The target is a nucleotide-binding protein from Nitrososphaerota.

Target sequence: MATREDFSRAAESGKVLAARCPKCSALHLAMTRFCPACGSRGLVAEEVEGRGTVATYTIITVAPEGFEGHTPYAWVVMAIDGTPLRVSGFMAGVASPADLPVGTRVRVAGHDERGVLIERS

Starting binder, the first template: ENIKRFMKDAKKKYPDWDLKFEIVGDILVVEAKLPGHKPFKMEIPLTPDNDPREAFESHMEHVSAILGA

Co-folded model of the target and the binder:
Amino acid sequence: MATREDFSRAAESGKVLAARCPKCSALHLAMTRFCPACGSRGLVAEEVEGRGTVATYTIITVAPEGFEGHTPYAWVVMAIDGTPLRVSGFMAGVASPADLPVGTRVRVAGHDERGVLIERS
Amino acid sequence: ENIKRFMKDAKKKYPDWDLKFEIVGDILVVEAKLPGHKPFKMEIPLTPDNDPREAFESHMEHVSAILGA
């Protein structure tokens, strides 16, 4: 089973740690213990390139605890190229919808206490 | 219509949070406050291609985990 440290290490290299079911070949984010599609165990870790597009987002203008000094930012859901996977995370410097149209090309740039860090490609 | 359903569903999903909504032009402004913690604000673009539910819920879950809620 992949750890949070493994996920963070992949993100620091611009990748997303996934888990592939050996029975049905479905791909999932790495934190699952069993395949949500078929119930099998023994999922195999697989890194995918953390590149994709903005699927949806919200803009944070008044920070919650843990994000002081980081506003304005977006919380972005990115669709990962070539996979059915989506990952969400923090993107700095987004103040308005004009800054981040849906479909904007983005990449995974790291991980810290704010979560996955996402940047424009 | 979808926005009214989103607001109703959000209040049901996060009953411990005080969620206040205001539509300003084509932006949904959300103020979120958990008792004992500072409020924060989100601005969700109301465009056909931006479904607010997934990003809002993902961020709420992440903040909730930080606050131990």
């Amino acid at each position: 089973m992949a750890t949070r440290e493994d996920f963070s290490r992949a993100a620091e290299s611009g990748k997303v740690l996934a888990a592939r079911c050996p029975k049905c070949s479905a791909l999932h984010l790495a934190m699952t213990r069993f395949c949500p599609a078929c119930g099998s165990r023994g999922l195999v870790a697989e890194e995918v390139e953390g590149r994709g597009t903005v699927a949806t987002y919200t803009i944070i203008t008044v920070a919650p605890e843990g994000f002081e000094g980081h506003t304005p930012y977006a919380w972005v859901v990115m669709a990962i190229d070539g996979t059915p996977l989506r990952v969400s995370g923090f993107m700095a410097g987004v103040a308005s919808p004009a800054d981040l149209p849906v479909g904007t090309r983005v990449r995974v740039a790291g991980h810290d206490e704010r979560g996955v860090l996402i940047e424009r490609s | 219509e979808n926005i009214k359903r989103f607001m109703k569903d959000a209040k049901k999903k996060y009953p411990d949070w005080d969620l206040k909504f205001e539509i300003v032009g084509d932006i949904l402004v959300v103020e979120a406050k958990l008792p004992g913690h500072k409020p924060f604000k989100m601005e969700i673009p109301l465009t056909p291609d931006n479904d607010p539910r997934e990003a809002f819920e993902s961020h709420m879950e992440h903040v909730s985990a930080i606050l131990g809620a």

Every structure and binding outcome here is a computed prediction, with no affinity measurement behind it.

## Mutant 1

Q: What happens with F40L+H59M+H62M, which replaces rings in the binder's third strand and second helix?

A: The mutant is predicted to impair binding severely. L40 only grazes target A63 and P64, where phenylalanine rests. M59 keeps target I60 and W75 but loses the hydrogen bond to Y73, while M62 stays on target W75 and trades F67 and R114 for F90. Flexible chains may fill these sites less well than rings, though no single change is isolated.

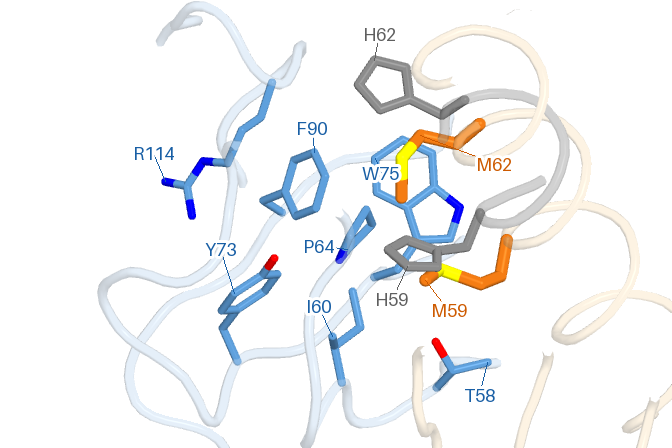
H62M and H59M, with old side chains in gray, new ones in orange, and target residues including I60, Y73, W75 and R114 in blue. Here and below, any dashes link polar atoms that lie close in one sampled model; the text counts only contacts that most of the models share.

## Mutant 2

Q: How does K38R+V63F, enlarging a loop residue and a second-helix residue, compare with the template?

A: It underperforms by a wide margin in silico. R38 preserves the salt bridge to target E68, but its backbone no longer hydrogen-bonds to target E65. F63 meets target P64 just as valine does. Binder M42 also loses target I60, suggesting that the added bulk disturbs the neighbouring fit.

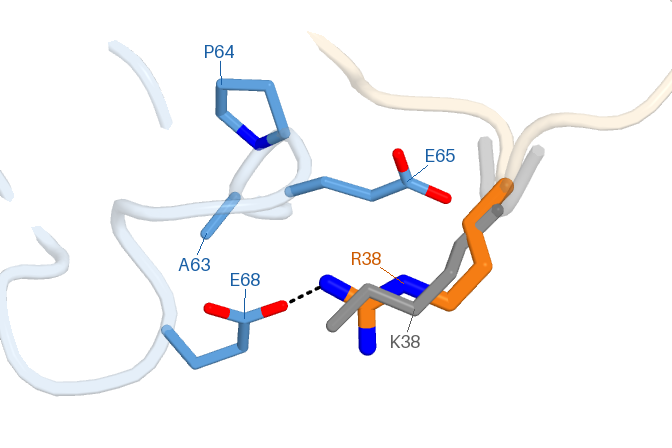
K38R beside target A63, P64, E65 and E68.

## Mutant 3

Q: What comes of A55V+F56M+S58G, all in the second helix?

A: These changes are predicted to impair binding. V55 adds target T58 to its contacts with T56 and Y57, and binder position 56 has no lasting target partner either way. G58 gives up serine's hydrogen bonds to target W75 and S88, and binder N50 slips off target Y57 and V102. Glycine may loosen the helix, or valine may crowd its seat.

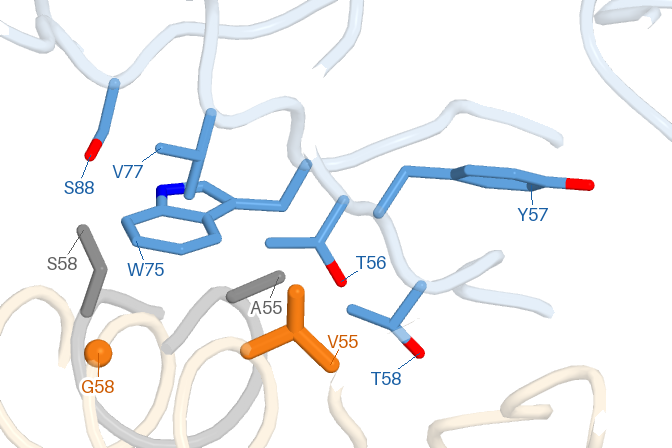
A55V and S58G with target T56, Y57, T58, W75 and S88.

## Mutant 4

Q: How does V30T+H62F, in the second strand and second helix, fare?

A: It outperforms the template in silico, and both changes carry forward. F62 loses histidine's hydrogen bond to the backbone of target R114, yet still lies against F67, W75 and R114 and also reaches G115. A nonpolar ring plausibly suits this aromatic patch. Binder position 30 has no stable target contact before or after, but T30 could contribute through the fold.

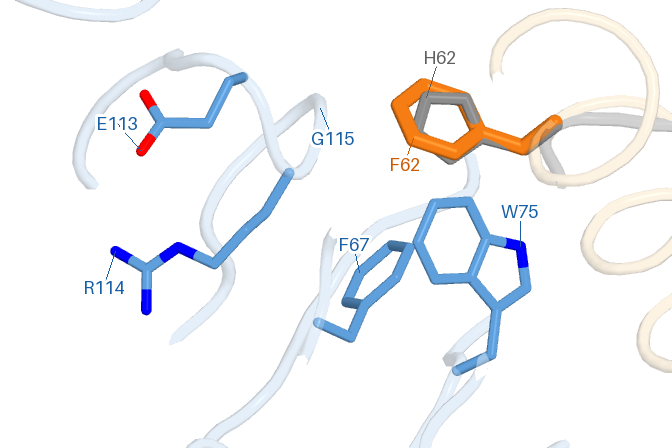
H62F among target F67, W75, R114 and G115.

## Mutant 5

Q: What follows from K38R+A55R, placing arginines in a loop and the second helix?

A: Binding is predicted to be greatly impaired. The mutant cannot be placed reliably on the target, so its contacts are unknown. In the template, K38 engages target E65 and E68, and the small A55 sits against target T56 and Y57. Arginine may not fit in alanine's space, although the loop change could also matter.

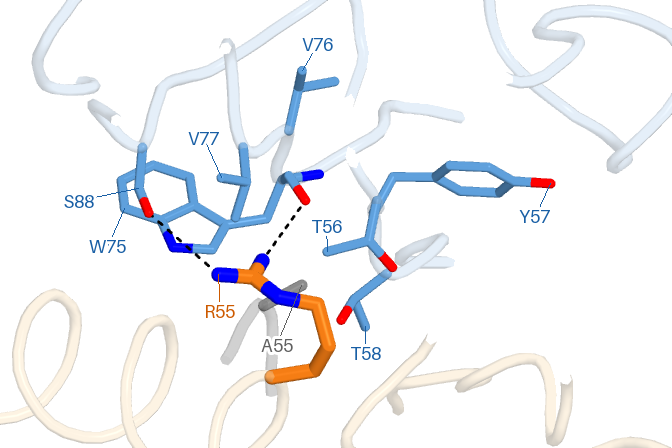
A55R with target T56, Y57, T58, W75 and V77.

## Mutant 6

Q: What does D49W+E54I+V63F, adding hydrophobic surface to a loop and the second helix, do?

A: It underperforms badly in silico. I54 keeps target V77 and gains T56, but cannot form glutamate's salt bridge to R86. W49 touches target V102 as aspartate does, and F63 adds target F67 to P64. Elsewhere, binder K38 loses its bond to target E65, and binder M42 leaves target I60. The new nonpolar contacts apparently fail to offset these losses.

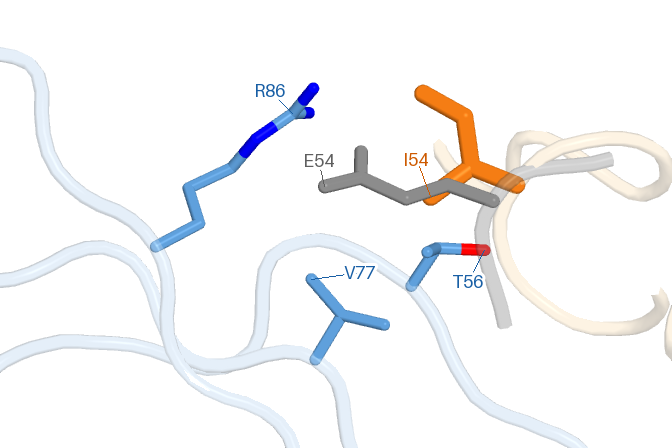
E54I near target T56, V77 and R86.

## Mutant 7

Q: How does the binder respond to D16K+I66R, in a loop and near the end of the second helix?

A: It performs about the same in silico, and the template stays. Binder position 16 makes no persistent target contact. R66 exchanges isoleucine's contact with target F67 for one with target G66 and a hydrogen bond to the E113 backbone, which may be an even trade.

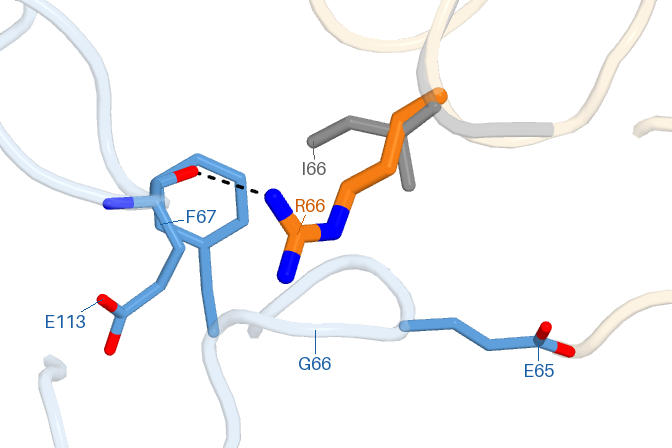
I66R with target E65, G66, F67 and E113.

## Mutant 8

Q: What is the effect of D49K+A55D+F62I, one loop change and two in the second helix?

A: The combination is predicted to impair binding sharply. K49 lets go of target V102. D55 hydrogen-bonds to target T56 but puts a charge where a methyl group sat, which is costly if buried. I62 retains target F67, W75 and R114, while losing G115 and any chance of aromatic stacking. Each could contribute.

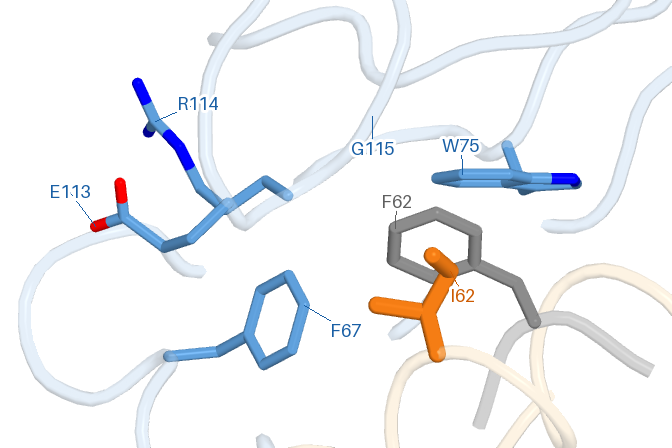
F62I among target F67, W75, R114 and G115.

## Mutant 9

Q: Where does L34R+A55V+I66R, again spanning a loop and the second helix, stand?

A: It underperforms the template in silico. Binder position 34 has no regular target partner. V55 extends beyond target T56 and Y57 to T58, W75 and V77, and R66 keeps target F67 while bonding to the E113 backbone. These gains do not explain the result. Crowding by valine or an effect of R34 on the binder's fold is possible.

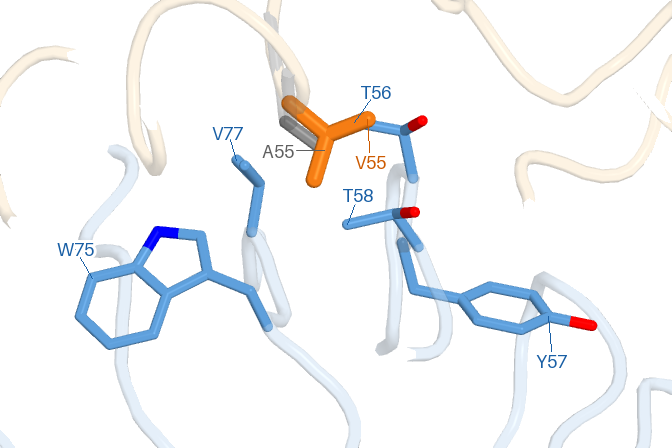
A55V with target T56, Y57, T58, W75 and V77.

## Mutant 10

Q: What about A55V+H59F, on successive turns of the second helix?

A: In silico, it underperforms heavily. V55 adds target T58 and V77. F59 keeps target I60 and W75 and gains P64 and F90, but loses histidine's hydrogen bond to Y73. Binder H37 and K38 also lose some of their hold on target E65. Position 59 may need a polar ring, or the two larger residues may displace the helix.

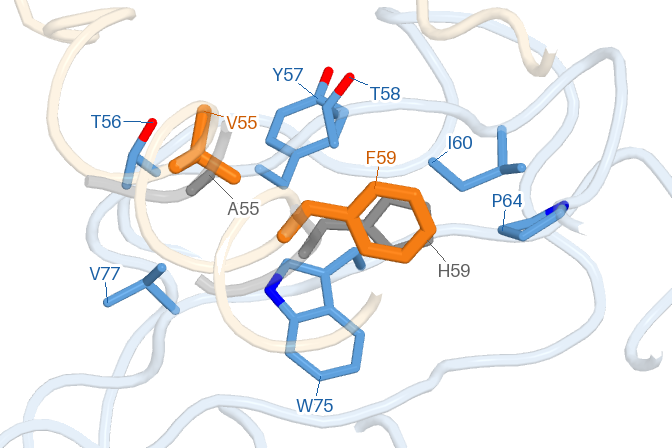
A55V and H59F with target T56, T58, I60, P64 and W75.

## Mutant 11

Q: What results from E43N+I44V+E61D, shortening two side chains in the third strand and one in the second helix?

A: The mutant is predicted to improve binding and becomes the template. N43 keeps the backbone pairing with target I59 but drops glutamate's contact with T61. V44 only brushes target T58, where isoleucine makes fuller contact, and binder position 61 still has no steady partner. Binder K41 gains another hydrogen bond to target T61, while binder N50 loses one to target Y57. Shorter side chains may let the paired strands settle, but the contacts give no clear explanation.

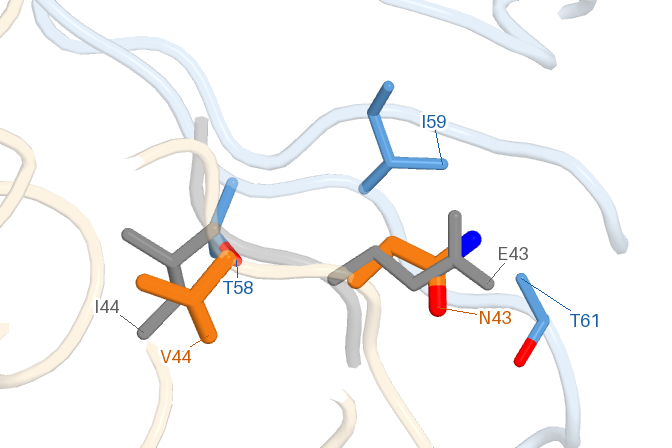
E43N and I44V alongside target T58, I59 and T61.

## Mutant 12

Q: How does M42H+S58Y+L67K, in the third strand and second helix, turn out?

A: It is predicted to impair binding substantially. H42 keeps target I60 and adds T58. Y58 leans on target V77 and S88 in place of serine's hydrogen bonds to W75 and S88, and K67 loses leucine's contact with target E65. Tyrosine may be too large here, and histidine may suit the nonpolar target I60 less than methionine does.

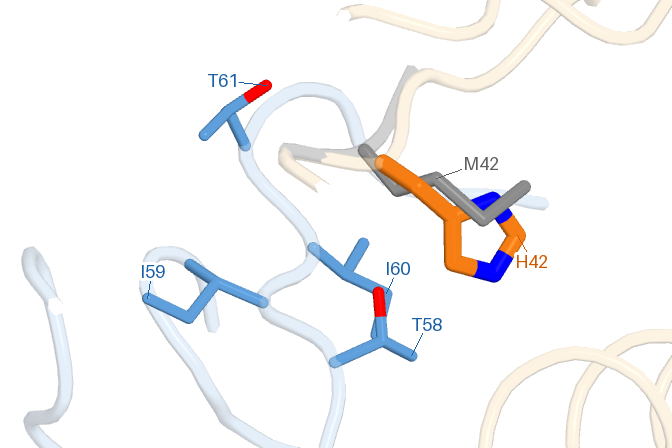
M42H beside target T58, I59, I60 and T61.

## Mutant 13

Q: What do the conservative changes K38R+F40L do where a loop leads into the third strand?

A: Together they underperform in silico. R38 again holds the salt bridge to target E68 while losing the backbone hydrogen bond to E65. L40 contacts target P64, as phenylalanine does. The repeated loss suggests that lysine better supports this loop's shape, though the missing ring may also count.

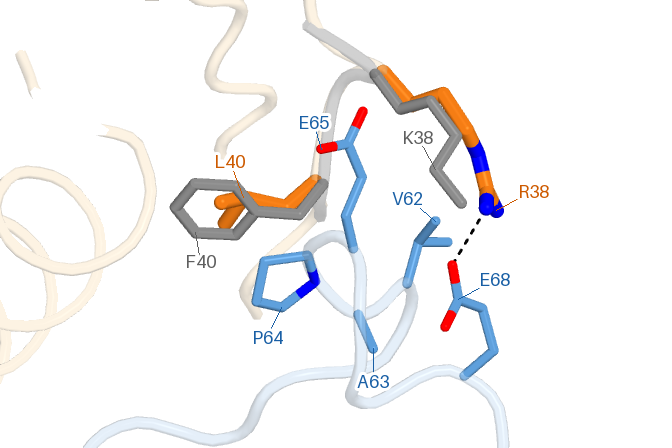
F40L and K38R with target P64, E65 and E68.

## Mutant 14

Q: What happens when the second helix carries S58A+I66R?

A: Predicted binding is essentially unchanged, and neither change is kept. A58 only skims target W75 and S88, without serine's hydrogen bonds. R66 bonds to the backbone of target E113, where isoleucine makes only glancing contact. Since I66R also appears in the neutral mutant 7, small size may matter more than hydrogen bonding at binder position 58.

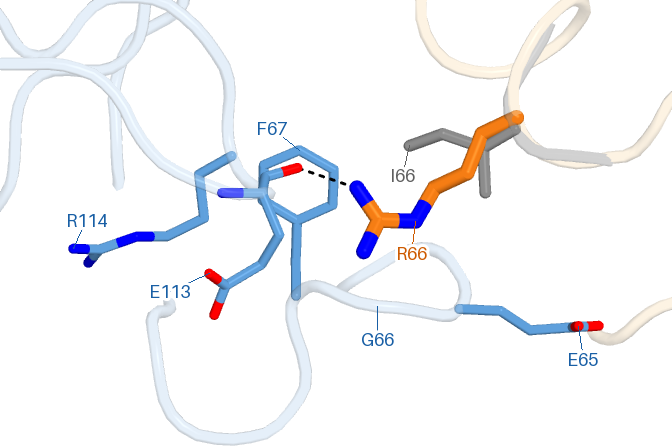
I66R near target E65, F67, E113 and R114.

## Mutant 15

Q: How does N43E+V44I+P52V, restoring two third-strand residues and replacing a loop proline, compare?

A: It is predicted to impair binding. E43 regains target T61 and a backbone hydrogen bond to T58, and I44 rests on target T58 again, but binder K41 loses its extra bond to target T61. V52 lacks proline's light touch on target T56 and Y57. The result fits a preference for shorter strand residues, although losing proline's rigidity could equally explain it.

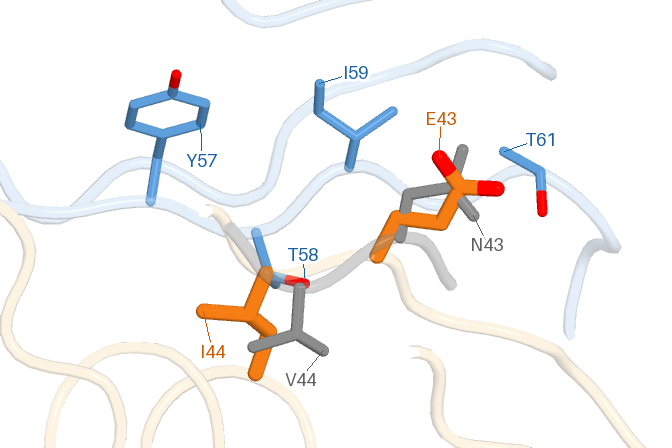
N43E and V44I alongside target Y57, T58, I59 and T61.

## Mutant 16

Q: What does K41W+N43S do in the third strand?

A: It underperforms drastically in silico. No trustworthy bound arrangement emerges, so the new contacts cannot be read. In the template, K41 pairs backbone to backbone with target T61 and V62, and N43 with target I59. Bulky tryptophan, serine or both may upset that pairing.

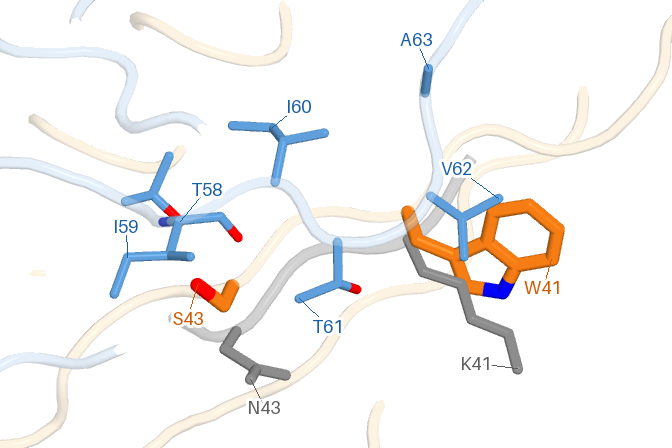
K41W and N43S laid onto the template's pose, with target T58 through A63.

## The final design and what the target wants

The best design in silico is mutant 11, which carries V30T+E43N+I44V+E61D+H62F relative to the start. It is predicted to improve binding over the starting binder, and its interface is modelled with confidence.

Final sequence: ENIKRFMKDAKKKYPDWDLKFEIVGDILVTEAKLPGHKPFKMNVPLTPDNDPREAFESHMDFVSAILGA

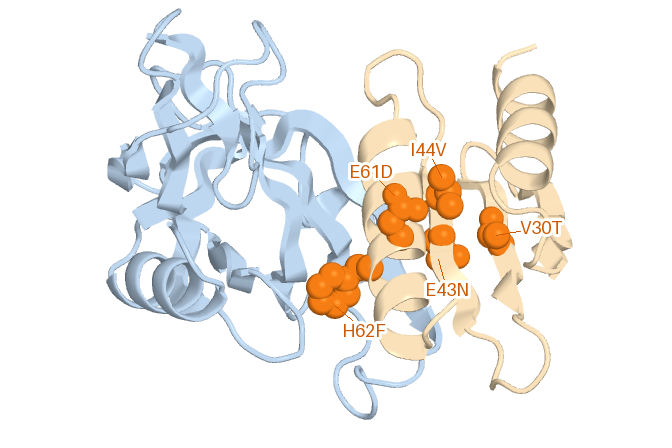
The whole final complex, with the target in pale blue, the binder in pale orange, and side chains that differ from the start as orange spheres.

The predictions favor a binder strand that pairs with the backbone of target I59, T61 and V62. Binder K41 and N43 supply that pairing, with the short V44 alongside. Around them, nonpolar F40, M42 and P45 cover target P64, I60 and Y57 respectively.

On the binder's second helix, they favor an aromatic F62 against target F67 and W75, a polar H59 ring bonded to target Y73, and small residues at positions 55 (alanine) and 58 (serine or alanine). Complementary charges flank this core: binder K38 meets target E68, and binder E54 meets target R86.

The predictions disfavor mutants with extra bulk at binder positions 41, 55, 58 or 63, arginine at 38, no acid at 54, or no ring at 40, 59 or 62. These preferences are inferred from combined changes, but they point toward preserving the fit of strand and helix, since added contacts alone often fail to improve predicted binding.